Engineer: The target is a BPL/LPL catalytic domain-containing protein, with the sequence: MATKSVRKPLMSFLRLRTSIQEQLRIEEALFRVDSQRNWFIYNDEHSPATIVMGISGKPEKLLHQDAVKRDGIPVLKRFSGGGTVIVDRNTVFTTFICKQEDFPQVRPYPREIMAWSRDFFSPFFSRICNDDLKFSLREDDYVFNDRKFGGNAQSLSKGRWLHHTSFLWDFDPKNMEYLTNPARQPAYRQQRSHLEFLCPLKDVLKKECANRDEFENELHAELAHNFEVEDMQLDDIKSILETEHRKSTRFLEL

The starting nanobody is: QVQLQESGGGLVQAGGSLRLSCAASGRDLDNFIMGWYRQAPGKEREFVATIAWNGLTNYADSVKGRFTISRDNAKNTVYLQMNSLKPEDTAVYYCAADPDASYSYDPPDEDLIEYWGQGTQVTVSS

Predicted starting complex, target first:
């Protein structure tokens, strides 16, 4: 259906400068409590480094627990599914929380949300990455050519879905000490080492875009191309954060 | 309060079929994730299948291709069709429901599941 007066959906932009634990607490509250808005949440200032497991993750299978305990790395179970990541100062973490009614062409299934996200990010990354690189979606991952720079996870409820992404800005080799090799690895990895498989964003973006401020500005501009963007502050969501709701996000004790 | 009642268990020969039903009462379960777990004697309870509010299903590897989960929201009921049954499928089968399990493509952690049925025995003879 085409009309001259079709309006872009409203998207509330929330910039956080918090730990990943606080971010996921806020995201869970918005996802469970708020029924009125679409949200985009951006944070790239995570501290401390935190292991973040999907809701069904088992630390005894996914973590080198002796290394985690030795270094005192917090372990957080999130309210969404998917794999295990370490979120630290080298991570850009973004989240869409969307009302189904504002995205009627996106059926509420993980593959369909992934496909939508690919279509949103493809023109953005094509504009800001070096010309010899091709953005694509491989399984649950964003890649340039066959090298991963972003991992995705989702949570779905009736009438709303959430899609969050852990983008790799830079790579800290120490993080390899904490995670086991999962029994289910992406096939396209082809047994490559981490350095061969991973593709930090700072190494592949055009020079004028290869800094945090410009990356954030370009992403905000891409949102404004697709949505009517309203910049929001934490004070604007205080009542949502104070409303009782189920809390699945929690630290684990090893 | 939600109450879950399983039915349809029994004795069947290997290679046979059974259909389990779980009728829910107390609340409308349209938004719930629902599923089946089983426990063989002397073993821990294990995941069998789940079905989310949007119809998305998940299965244990040991039952894929043989078992089918479905739901009928108008009847507040979930079903497990079990085909090509094996003696290893002998267990008590429990219906499970959780009122606020946001969907993921992994089954919910058993500790997060709020409601359980009392179980129905399935015995597969060789």

Analyst: The structures and binding effects discussed here, however plausible, are computed rather than measured.

Engineer: Numbering sequentially along each chain, take Y103R in the binder's CDR3. Tyr103 rests against the target's Pro110 and shares a backbone hydrogen bond with its Leu156. Is this variant predicted to bind more weakly than the starting design, or more strongly?

Analyst: More weakly, by prediction. No reliable pose emerges, so I can only infer that a charged side chain suits this nonpolar patch poorly.

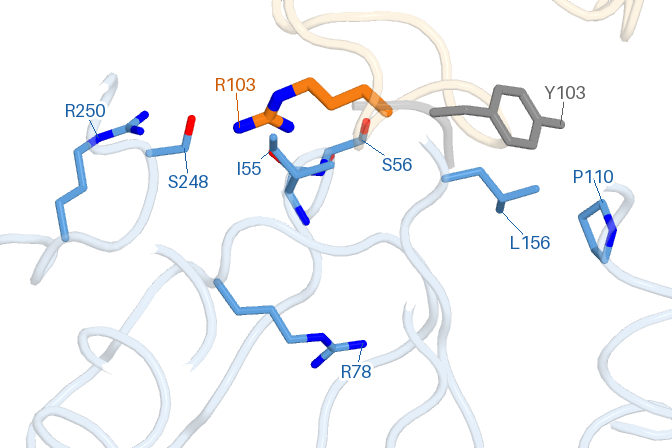
Y103R laid onto the earlier pose, with the old side chain gray, the new one orange, and target residues including Pro110 and Leu156 blue. In every panel, a dashed line is a polar contact in that particular model; some don't hold up in repeat predictions, and the text doesn't count them.

Engineer: In CDR2, Asn54 hydrogen-bonds to the backbone of the target's Pro108, and both touches its Tyr109 and makes a backbone hydrogen bond to it. Is N54G expected to let the binder engage more strongly?

Analyst: No, far less strongly, the prediction says, and the binder cannot be placed with confidence. Glycine removes the side-chain amide and may also loosen the loop.

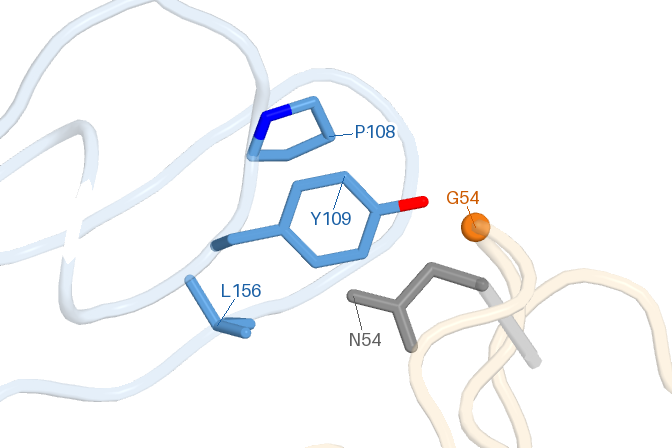
N54G with the target's Pro108, Tyr109 and Leu156.

Engineer: Asp98 in CDR3 forms a salt bridge with the target's Arg246. How does D98Q alter the interaction?

Analyst: The predicted interaction is greatly diminished, with no dependable pose. Glutamine is polar but neutral, which suggests that the negative charge facing Arg246 matters.

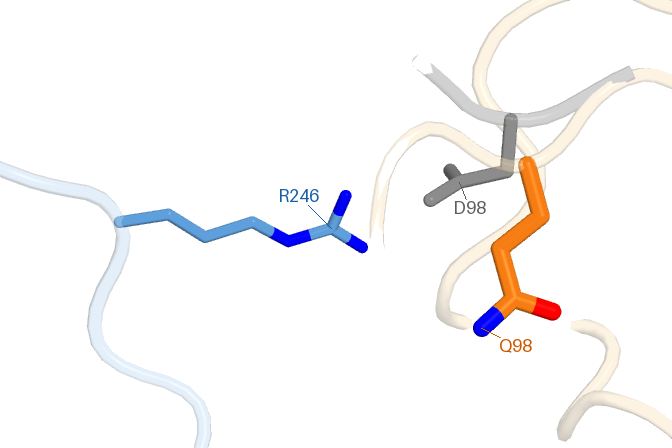
D98Q laid onto the earlier pose, with the target's Arg246.

Engineer: Trp53 in CDR2 lies against the target's Pro108, Ser157 and Lys158. Is the W53L variant predicted to bind less well than the running best?

Analyst: Yes, weaker binding is predicted, so the starting design stays. The pose is uncertain, but leucine probably cannot cover the surface that the broad indole ring does.

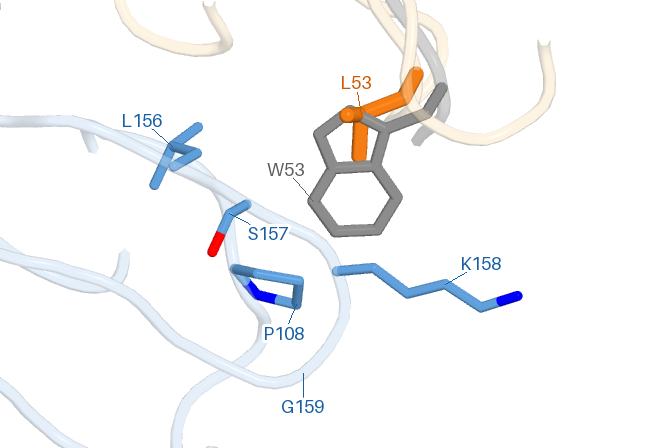
W53L with the target's Pro108, Ser157 and Lys158.

Engineer: Back to the binder's Tyr103, which meets the target's Pro110 and the backbone of Leu156. Is modelled binding impaired by Y103I?

Analyst: Not at all; it's predicted to be enhanced, and this becomes the running best. Ile103 keeps the backbone bond and shifts its packing from Pro110 to Leu156, where a branched aliphatic side chain may fit better. Elsewhere, the binder's Asp100 gains a salt bridge to the target's Arg246 and Asp106 meets its Gly81, while CDR2 loses some contact with Pro108 and Tyr109. The benefit may therefore not be wholly local.

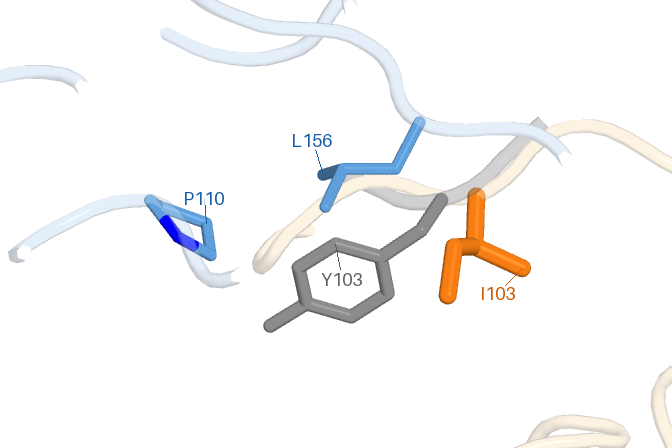
Y103I with the target's Pro110 and Leu156.

Engineer: With Ile103 in place, Pro107 in CDR3 sits against the target's Ser56. Is the P107T variant expected to bind more tightly than the running best?

Analyst: No, less tightly, as modelled. Thr107 only grazes the target's Ile55 and Ser56. Proline's rigid ring probably helps hold the loop against that surface.

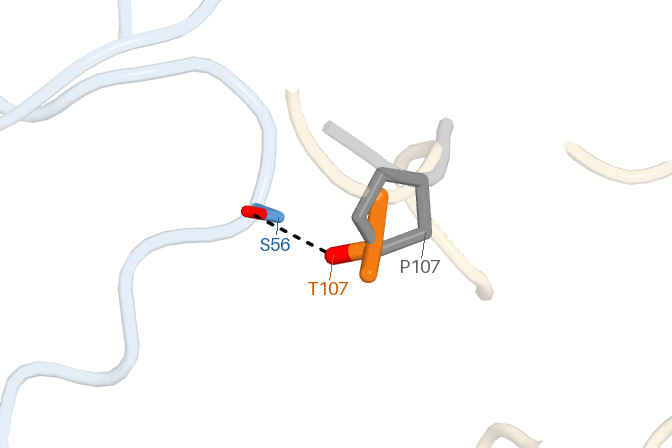
P107T with the target's Ser56.

Engineer: Ala101 in CDR3 just brushes the target's Leu156 and Ser157. Would A101Y make predicted binding weaker or stronger?

Analyst: Much weaker, in the prediction. Tyr101 makes only the same glancing contact. Some contacts appear elsewhere, but the binder's Asn31 loses its hydrogen bond to the target's Lys158, and Asp100 its salt bridge to Arg246. The bulky ring may displace the loops while adding little itself.

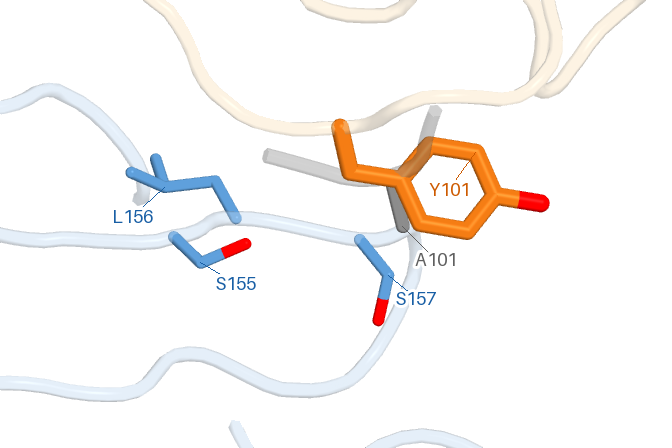
A101Y with the old binder laid onto the new pose, beside the target's Ser155, Leu156 and Ser157.

Engineer: The binder's Ile103 holds the target's Leu156 through both packing and a backbone hydrogen bond. Will I103S let the binder engage more strongly, as modelled?

Analyst: No, it is expected to engage far less strongly. Ser103 loses both interactions and hardly reaches the target's Gly81, although CDR2 regains contacts with Pro108 and Tyr109. A nonpolar side chain may be what seats this stretch of backbone against Leu156.

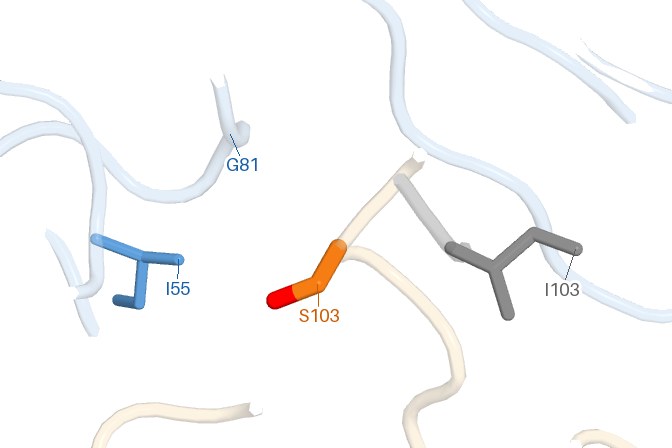
I103S with the old binder laid onto the new pose, beside the target's Ile55 and Gly81.

Engineer: In the running best, Trp53 leans on the target's Ser157 and Lys158. What does W53E do to the interaction?

Analyst: The computed interaction is sharply diminished, and no trustworthy pose results. Glutamate could in principle pair with Lys158, but this result and the leucine one suggest that the site prefers a large aromatic face.

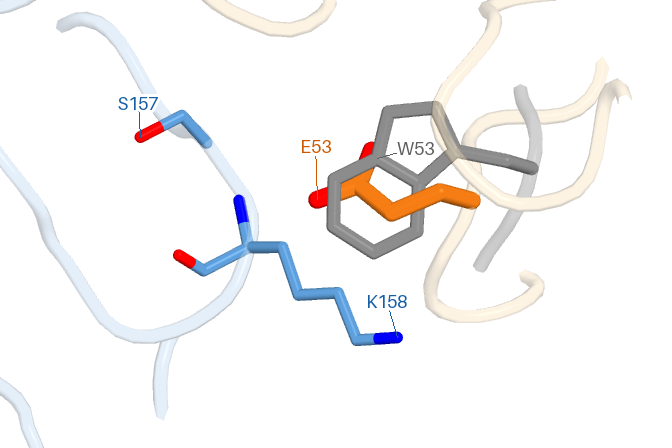
W53E with the target's Ser157 and Lys158.

Engineer: I103W replaces the isoleucine that is nestled against the target's Leu156 and bonded to its backbone. Is this variant expected to bind more poorly than the running best?

Analyst: Yes, weaker binding is predicted. Trp103 keeps the backbone bond but rests on the target's Pro110, as tyrosine did, and the binder's Asp106 loses contact with the target's Gly81. Both aromatic residues seem to miss the snug fit on Leu156, so Ile103 stays.

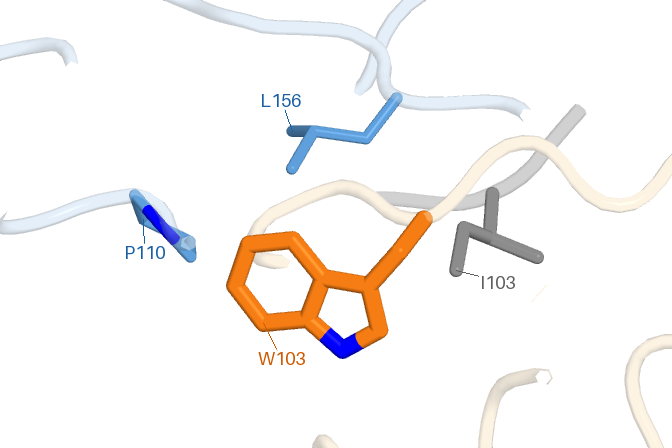
I103W with the target's Pro110 and Leu156.

Engineer: Tyr105 in CDR3 lies on the target's Pro110. Is computed binding impaired by Y105D?

Analyst: No, predicted binding is enhanced, and the mutation joins Y103I in the running best. Asp105 still touches Pro110, but it also sits near the target's Asp140, a like charge that would ordinarily be unfavorable. The contacts don't explain this gain.

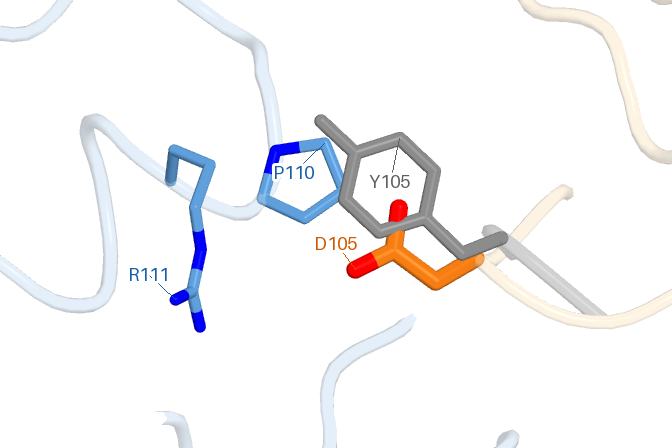
Y105D with the target's Pro110 and Arg111.

Engineer: Asp100 in CDR3 forms salt bridges with the target's Arg32 and Arg246, and presses against the latter. Is the D100E variant predicted to bind more tightly than the running best?

Analyst: Yes, more tightly by prediction, so D100E is carried forward too. Glu100 keeps the packing and salt bridge with Arg246, and now meets Arg32 through a backbone hydrogen bond. The binder's framework Asp61 gains a salt bridge to the target's Arg184, while the binder's Asp109 loses its bridge to Lys77. The longer side chain may let the binder settle differently while still reaching Arg246.

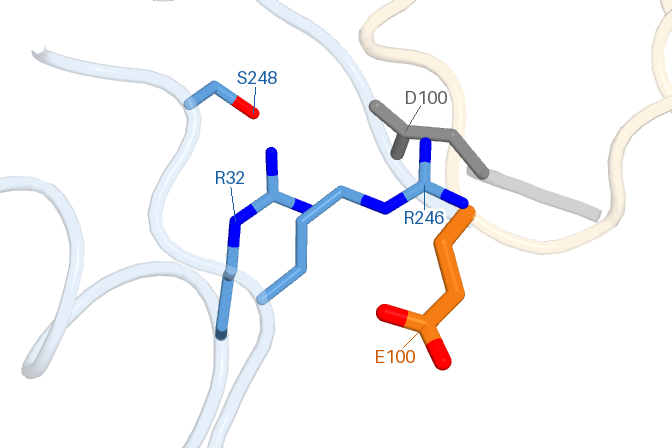
D100E with the target's Arg32, Arg246 and Ser248.

Engineer: The binder's Asp105 touches the target's Pro110 and lies near its Asp140. How does D105T alter the interaction?

Analyst: The modelled interaction is diminished. Thr105 keeps the Pro110 contact and removes the like-charge pairing. The binder's Ser102 loses its hydrogen bond to the backbone of the target's Phe79, though other contacts form. Since aspartate outperforms both tyrosine and threonine, its charge may suit this generally basic site, but no direct contact shows that.

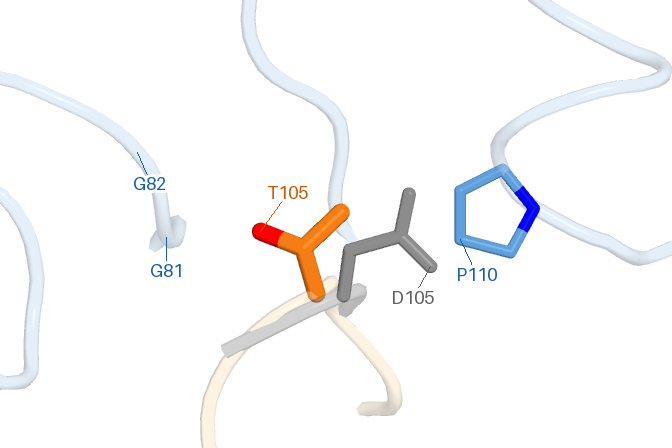
D105T with the target's Gly81, Gly82 and Pro110.

Engineer: Asp106 in CDR3 rests on the target's Gly81 and hydrogen-bonds to the backbone of Gly82. Would the D106S variant be expected to bind less well?

Analyst: No, comparable binding is predicted, and the running best keeps Asp106. Ser106 only skims the target's Ile55, Ser56, Gly81 and Gly82. Aspartate's contacts apparently add little overall, perhaps because they just repay the cost of stripping water from its charge.

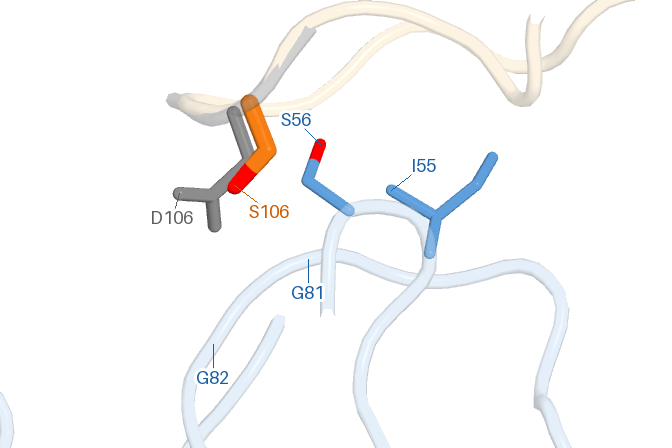
D106S with the target's Ile55, Ser56, Gly81 and Gly82.

Engineer: Which design is best overall?

Analyst: The one combining D100E, Y103I and Y105D. It is predicted to bind far better than the start, with a confidently modelled interface. Its sequence is: QVQLQESGGGLVQAGGSLRLSCAASGRDLDNFIMGWYRQAPGKEREFVATIAWNGLTNYADSVKGRFTISRDNAKNTVYLQMNSLKPEDTAVYYCAADPEASISDDPPDEDLIEYWGQGTQVTVSS

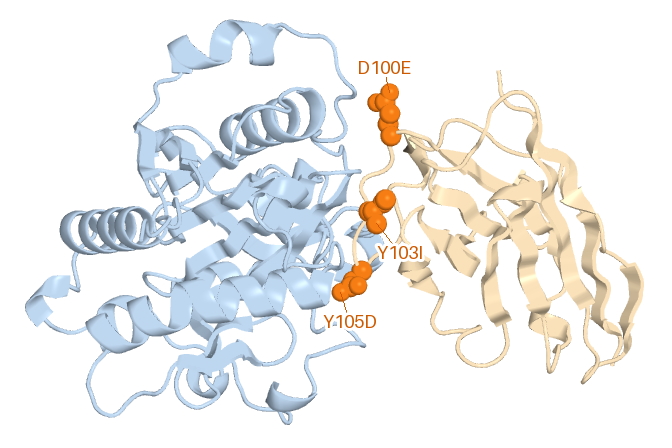
The whole final complex, with the target pale blue, the binder pale orange, and the side chains changed by D100E, Y103I and Y105D as orange spheres.

Engineer: What does this target want from a binder?

Analyst: The predictions favor an acidic CDR3 facing the target's arginines. The binder's Asp98 and Glu100 pair with Arg246, and its Asp109 and Asp111, both untested, pair with Arg250. At binder position 103, they favor a medium-sized aliphatic side chain that fits against the target's Leu156 while the backbones hydrogen-bond. Aspartate does best of those tried at 105, for unclear reasons, proline is preferred at 107, and 106 tolerates serine. In CDR2, they favor the broad ring of Trp53 against the target's Ser157 and Lys158, and the hydrogen bonds of Asn54 to its Pro108 and Tyr109.

The changes to avoid, on these predictions, are neutralizing Asp98, giving up the ring at 53, putting glycine at 54, adding a bulky ring at 101, and making 103 positively charged, aromatic, or small and polar.